A lysine sits in a loop just ahead of an exposed strand on the target, a DUF4625 domain-containing protein from Bacteroidales. A 75-residue minibinder is modelled lying alongside both. All structures and binding effects here are computed rather than measured, so they may be mistaken.

Target sequence: MTKKGLFFTVLALTTGLLFSSCEKEDVLSKPVISGLEVGLNNSKIGYIGDDLHIEAEIVAEGLIDKIEVEIHPEGGDGKEITVIYTKHAGSRNATLHEHIDIPADAVPGEYHLHLTVTDKAGNSTTVEEHVELKVQVAEAL

Starting binder: DDEDYEDGEYIAYATDENGDEEKYLAKVVRLDDDSITVIFEEANTIFIIIIDPDDIDASFRVKGKFYTITKLEKL

In silico complex, binder last:
Amino acid sequence: MTKKGLFFTVLALTTGLLFSSCEKEDVLSKPVISGLEVGLNNSKIGYIGDDLHIEAEIVAEGLIDKIEVEIHPEGGDGKEITVIYTKHAGSRNATLHEHIDIPADAVPGEYHLHLTVTDKAGNSTTVEEHVELKVQVAEAL
Amino acid sequence: DDEDYEDGEYIAYATDENGDEEKYLAKVVRLDDDSITVIFEEANTIFIIIIDPDDIDASFRVKGKFYTITKLEKL
């Protein structure tokens, strides 16, 4: 049996739409991350006691809110590293070009790198890459 | 002035979702672009938080709980 309650629900919904974000920025795409490069010349290698280059192009129609890099061991006993950047907040487009210090006591091995961009609408996009943390080899003699 | 975050050791104060306060022993390092880096370790994770010294309210997660930095106090 159809019920009169459906009419009331529809009416309330239309009233609420008057105050929704009817700006030109309605339902927006999630952030887009492209051209992720990890390590110098996209080597996928970080040397312990040095830094790790990270580059990416970011387009967020919902405006960037937060950029987070997480580096997890793939199964070893290494610590996680979590890096948080707030400096691009409010931009639609950004080039991420950063250096992440690798602690001198990091455990060598294979890691997952996750780059997450969250927009001000609460949408997020994550891209992943494998990275190897290696002990520097002194070949100088 | 707004350059009052010298490099060194700090207590970083952070508030969780319930308003409860936590304290972290942190290192603070100034970068060339006027940002500061707040570095501390908790729950087998090294946190590196790059923030504007004029707006230090950065959120991070420890063991599934969200915290926001509220104060940096130099030791």
């Amino acid at each position: 049996m159809t019920k009169k309650g459906l009419f009331f629900t529809v009416l309330a919904l239309t009233t609420g739409l008057l105050f929704s974000s009817c700006e030109k920025e309605d339902v927006l795409s999630k952030p887009v991350i492209s051209g992720l490069e990890v390590g110098l010349n996209n080597s996928k290698i970080g040397y312990i006691g040095d830094d790790l280059h990270i580059e990416a192009e970011i387009v967020a129609e919902g405006l960037i809110d937060k950029i987070e890099v997480e580096i997890h061991p793939e199964g070893g006993d290494g610590k996680e590293i979590t890096v948080i950047y707030t400096k691009h907040a409010g931009s639609r487009n950004a080039t991420l070009h950063e250096h992440i210090d690798i602690p001198a006591d990091a455990v060598p091995g294979e890691y997952h790198l996750h780059l997450t961009v969250t927009d001000k609408a609460g949408n997020s996009t994550t891209v992943e890459e494998h990275v190897e943390l290696k002990v520097q080899v002194a070949e100088a003699l | 002035d707004d350059e009052d975050y010298e490099d060194g050791e700090y207590i970083a104060y952070a508030t969780d979702e319930n308003g409860d306060e936590e304290k972290y022993l942190a290192k603070v390092v100034r970068l060339d672009d006027d940002s500061i880096t707040v570095i501390f370790e908790e729950a087998n994770t090294i946190f590196i938080i790059i923030i504007d010294p004029d707006d230090i309210d950065a959120s991070f997660r420890v063991k599934g709980k969200f915290y926001t930095i509220t104060k940096l106090e130099k030791l």

That lysine is target K79. Beside it, the binder's fourth strand pairs with target E80, T82 and I84 through backbone hydrogen bonds. Each trial makes replacements in the template, the best binder so far.

## Trial 1

Problem: Binder S35, in the third strand, has no lasting target contact, while S59, in the fifth, has a hydrogen bond involving the backbone with target K66. Is the S35E/S59T variant predicted to bind worse than the template?

Solution: No, better, and it becomes the template. E35 forms a salt bridge with target K87, and T59 keeps the K66 bond. Threonine generally suits strands, but neither replacement can be credited alone.

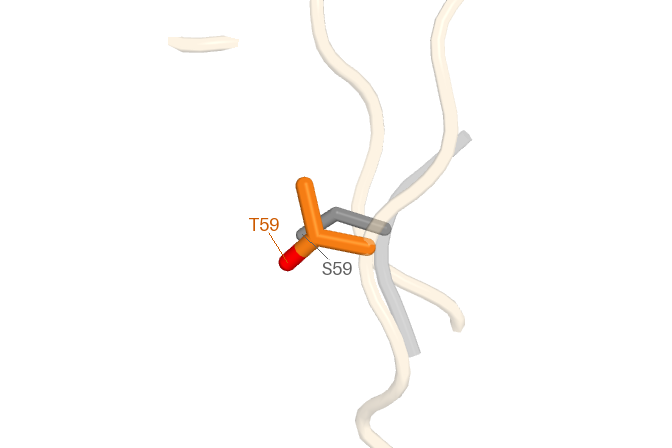
Close-up of S59T, with the old side chain gray and the new one orange; target residues, blue in these views, are too distant to appear. Dashes in these pictures mark polar contacts in a single prediction; the description keeps to bonds found in a majority of the models.

## Trial 2

Problem: Binder E41, in the third strand, rests against target K79 in a salt bridge, and F60, in the fifth, grazes target I84. Is the predicted effect of E41M/F60A on affinity positive, negative or null?

Solution: Strongly negative, with no reliable placement of the binder. Methionine cannot form the salt bridge, and losing the phenylalanine ring may also loosen the binder's fold.

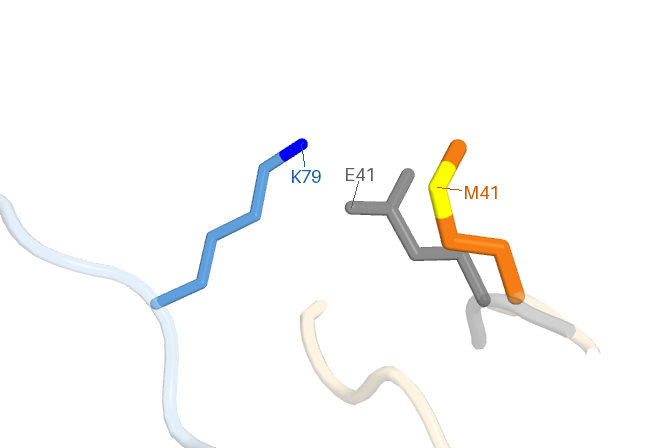
E41M beside target K79, with the variant laid onto the template's pose.

## Trial 3

Problem: Binder E35 pairs with target K87, while loop residue D54 holds no target contact. What is the call on E35V/D54Y: keep, cut or indifferent?

Solution: Indifferent; predicted binding is flat and the template stays. Neither new residue engages the target, so the salt bridge from position 35 appears dispensable.

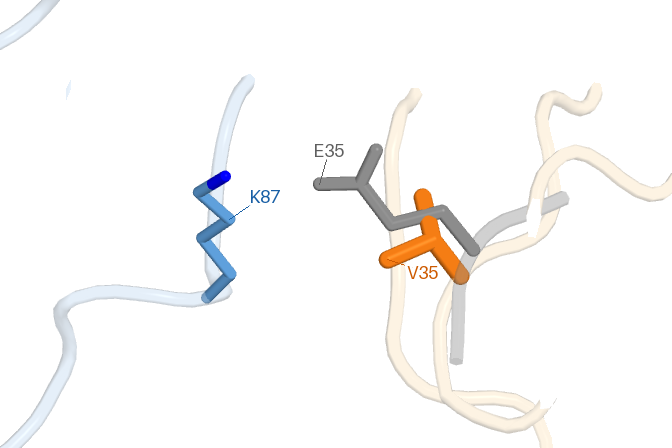
E35V near target K87.

## Trial 4

Problem: Binder E41 bridges to target K79, and loop residue D52 brushes target T86. Suppose E41R/D52E were introduced. What would happen to binding?

Solution: It is predicted to weaken, so the template stands. R41 finds a salt bridge with target D105 but brings positive charge close to K79, a repulsion that may outweigh the gain. E52 only skims target T86 and K87, and binder I46 gains contact with target I81.

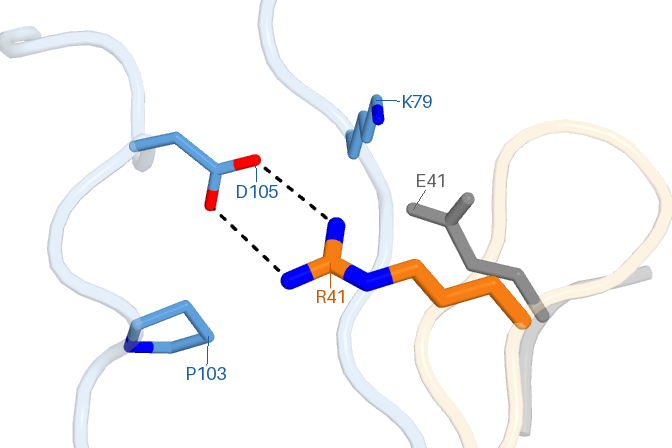
E41R with target K79, P103 and D105.

## Trial 5

Problem: Binder E41 pairs with target K79, and I51, in the fourth strand, lightly touches target T86. Is E41D/I51D expected to bind worse than the template?

Solution: Yes, far worse, and the complex cannot be modelled with confidence. D41 keeps its charge, so suspicion falls on D51: aspartate suits strands poorly and may disrupt the fold where it displaces a hydrophobic side chain.

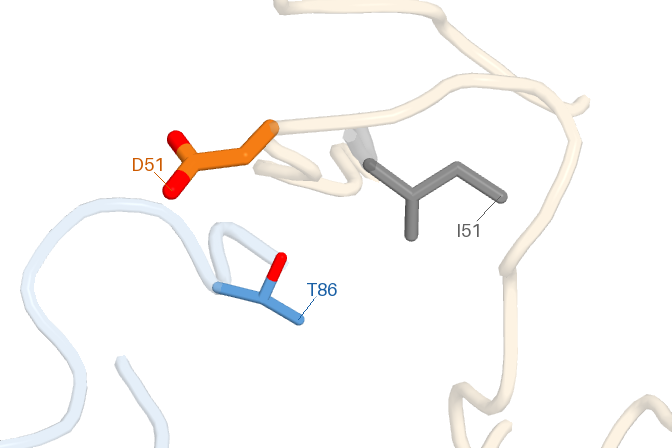
I51D near target T86, with the variant laid onto the template's pose.

## Trial 6

Problem: Binder loop residue N44 leans on target K79 and bonds backbone to backbone with target E80; F47, in the fourth strand, lies against target T82. Is the computed effect of N44A/F47Y positive, negative or null?

Solution: Negative, and the pair is dropped. A44 retains the backbone bond but loses K79, Y47 still meets T82, and binder I46 picks up target I81. The lost lysine contact may be the cost, though tyrosine's added hydroxyl could contribute.

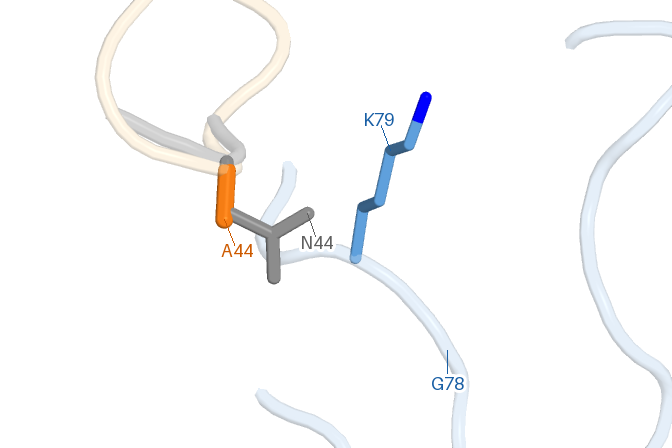
N44A beside target G78 and K79.

## Trial 7

Problem: In the binder's fourth strand, I50 rests on target Y85 and hydrogen-bonds with target I84 and T86, while I51 grazes T86. Keep, cut or indifferent on I50E/I51V?

Solution: Keep; predicted binding improves, and this is the new template. E50 holds those contacts and adds a backbone-to-backbone bond with T86, despite nearing the like charge of target E98. V51 still grazes T86. The longer strand pairing may explain the gain, whichever replacement brings it about.

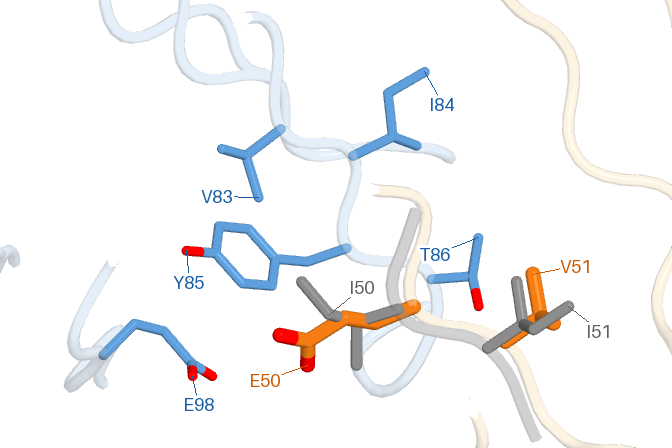
I50E/I51V with target V83, I84, Y85, T86 and E98.

## Trial 8

Problem: Binder E41 bridges to target K79. I48, midway along the fourth strand, sits against target V83 and shares backbone bonds with target T82 and I84. How would binding respond to E41Q/I48K?

Solution: It is predicted to weaken greatly, and no trustworthy pose emerges. Glutamine removes the charge facing K79, while lysine puts one against a nonpolar valine. Either could be responsible.

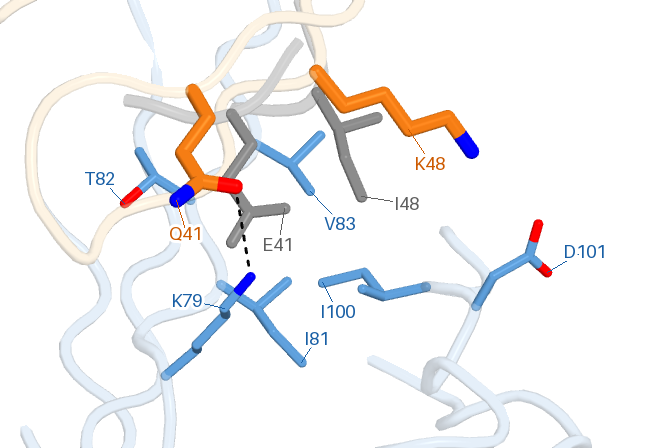
I48K/E41Q with target K79, I81, V83 and I100.

## Trial 9

Problem: Binder K23 and E42, in the second and third strands, make no stable target contact. Is K23E/E42A predicted to bind worse than the template?

Solution: No, it is equivalent, and the template stays. Both positions remain off the interface, which probably explains why their charges matter little. Binder I46 gains contact with target I81, without evident benefit.

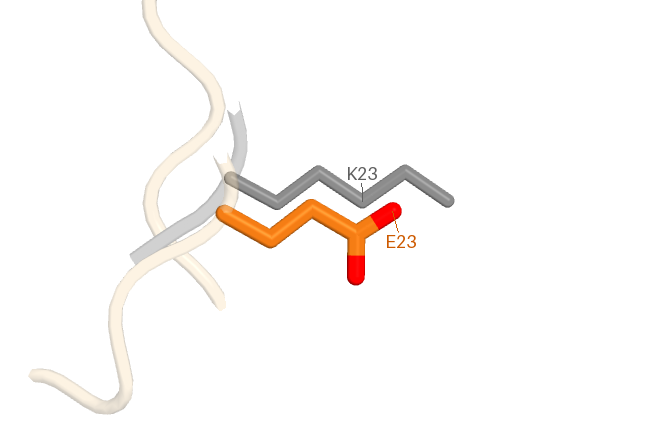
K23E, with no target residue close enough to be drawn.

## Trial 10

Problem: Binder E50 lies on target Y85, near target E98, and bonds with the backbone of target I84 and T86. V62, in the fifth strand, holds no target contact. Is the modelled effect of E50A/V62S positive, negative or null?

Solution: Null, leaving the template unchanged. A50 keeps the backbone bonds and the Y85 contact, suggesting that glutamate itself is unnecessary. The repulsion from E98 disappears, but so does a salt bridge between binder R61 and target E70, and these changes might offset each other.

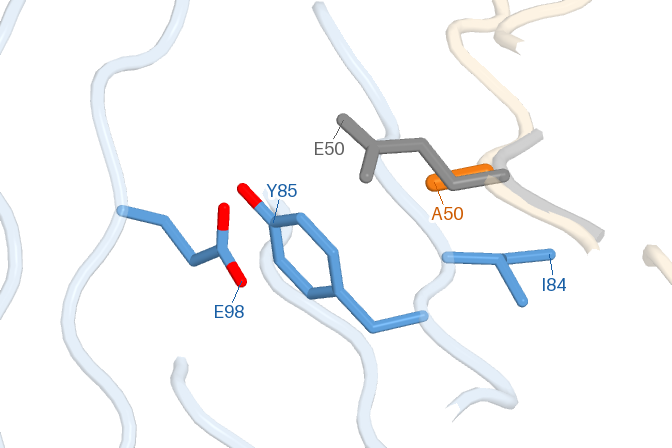
E50A with target I84, Y85 and E98.

## Trial 11

Problem: Binder E41 pairs with target K79, and T59 hydrogen-bonds with target K66. What is the call on E41A/T59K: keep, cut or indifferent?

Solution: Cut; predicted binding worsens. A41 no longer reaches the target, and K59 merely brushes target K66 and I84. Both the salt bridge and the hydrogen bond are gone, and either loss could account for the decline.

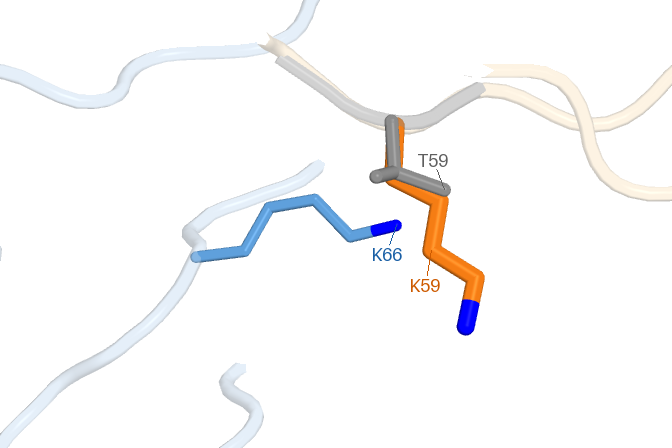
T59K near target K66.

## Trial 12

Problem: In the current template, binder E35 only skims target K87, while R61, in the fifth strand, forms a salt bridge with target E70. Suppose E35W/R61K were introduced. What would binding do?

Solution: Little change is predicted, so the template remains. W35 settles against target T86 and K87, while K61 loses E70. Either both contacts are minor or the gain balances the loss.

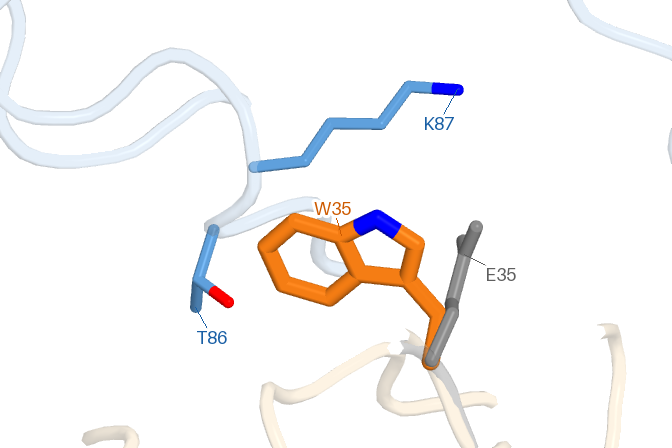
E35W with target T86 and K87.

## Trial 13

Problem: Binder loop residues D52 and A58 each touch target T86 lightly. Is D52Y/A58L expected to bind worse than the template?

Solution: Yes, much worse. Yet Y52 presses on target K87, L58 on target I84 and T86, and binder E35 closes on K87. These added contacts do not explain the decline; the bulkier side chains may strain the loops or crowd the strand pairing.

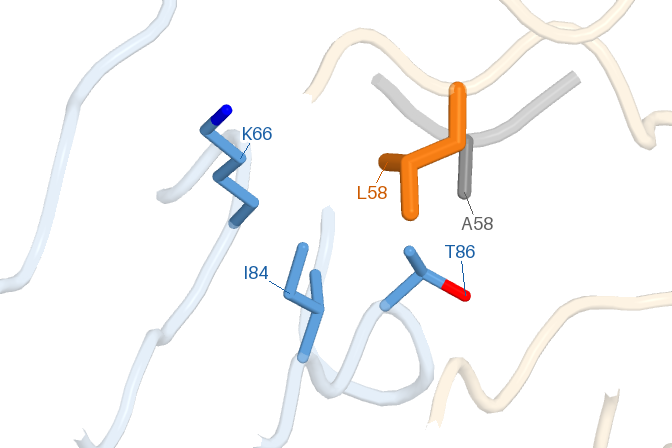
A58L with target K66, I84 and T86.

## Trial 14

Problem: Binder N44 contacts target K79 and the backbone of target E80, and F47 covers target T82. Is the predicted effect of N44D/F47E positive, negative or null?

Solution: Strongly negative, with the binder's position left uncertain. Glutamate removes the aromatic cover from T82, and both new acids may be repelled by target E80. Their separate shares are unknown.

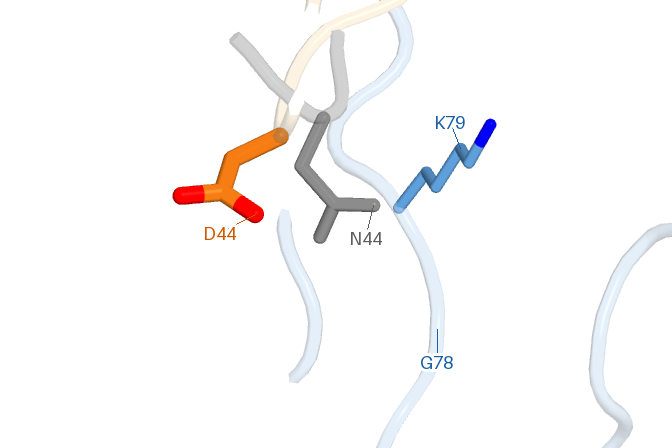
N44D beside target G78 and K79.

## Trial 15

Problem: Binder E35 brushes target K87, and E41 bridges to target K79. Keep, cut or indifferent on E35Y/E41D?

Solution: Indifferent; computed binding is level and the template stays. Y35 rests on K87, and D41 preserves the K79 salt bridge. A shorter acid apparently serves, which further implicates I51D in trial 5.

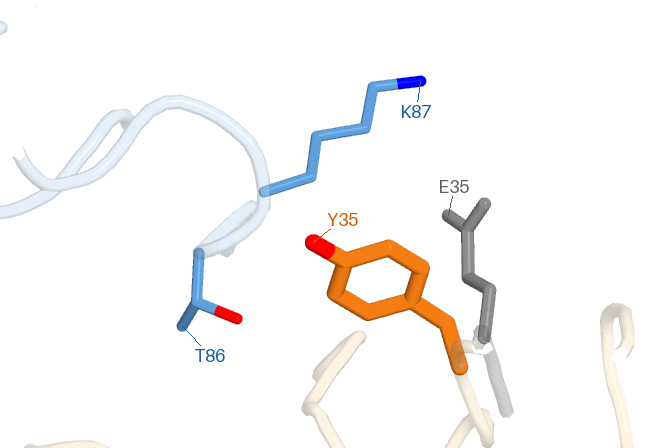
E35Y with target T86 and K87.

## Trial 16

Problem: In the binder's paired strand, I46 nestles against target K79 and P103, and I48 against target V83. What would I46L/I48L do to binding?

Solution: Predicted binding hardly moves, and the template is retained. Both leucines keep the backbone bonds, L48 still meets V83, and L46 holds P103 while losing K79. Nonpolar bulk seems to matter more here than exact branching.

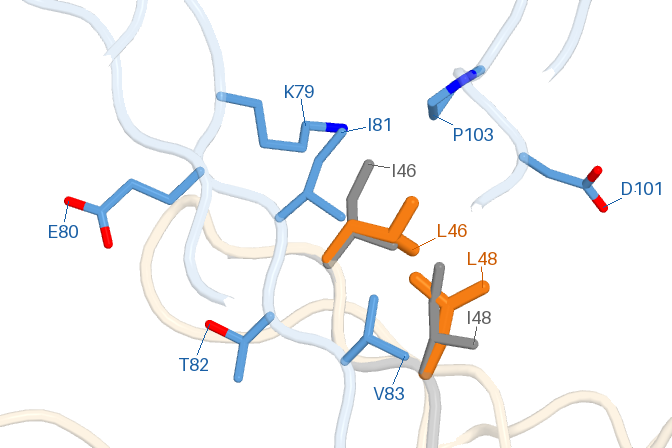
I46L/I48L with target K79, I81, V83 and P103.

## What the target favors

The best design comes from trial 7 and carries S35E/I50E/I51V/S59T. It is predicted to bind far better than the starting binder, with a confidently modelled interface.

Final binder: DDEDYEDGEYIAYATDENGDEEKYLAKVVRLDDDEITVIFEEANTIFIIEVDPDDIDATFRVKGKFYTITKLEKL

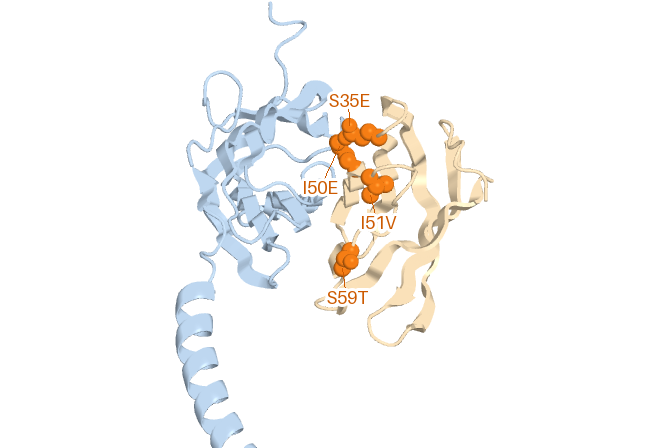
The final complex, with the target pale blue, the binder pale orange and the side chains that differ from the start as orange spheres.

The predictions favor a binder whose residues 44 to 50 pair backbone to backbone with target E80 through T86. Along that stretch, they favor isoleucine or leucine at binder 46 and 48, facing target P103 and V83, and retaining N44 and F47 against target K79 and T82. Binder 50 accepts glutamate or alanine, while 51 seems to need a hydrophobic side chain such as valine.

An acid at binder 41, facing target K79, is the most consistent preference: every variant without one fares worse in the predictions, although each carries a second replacement. T59 keeps a hydrogen bond with target K66, and binder 35 tolerates varied side chains. The predictions argue against pairs that put charge at binder 47 or 48, aspartate at 51, lysine at 59, or large side chains at 52 and 58 together.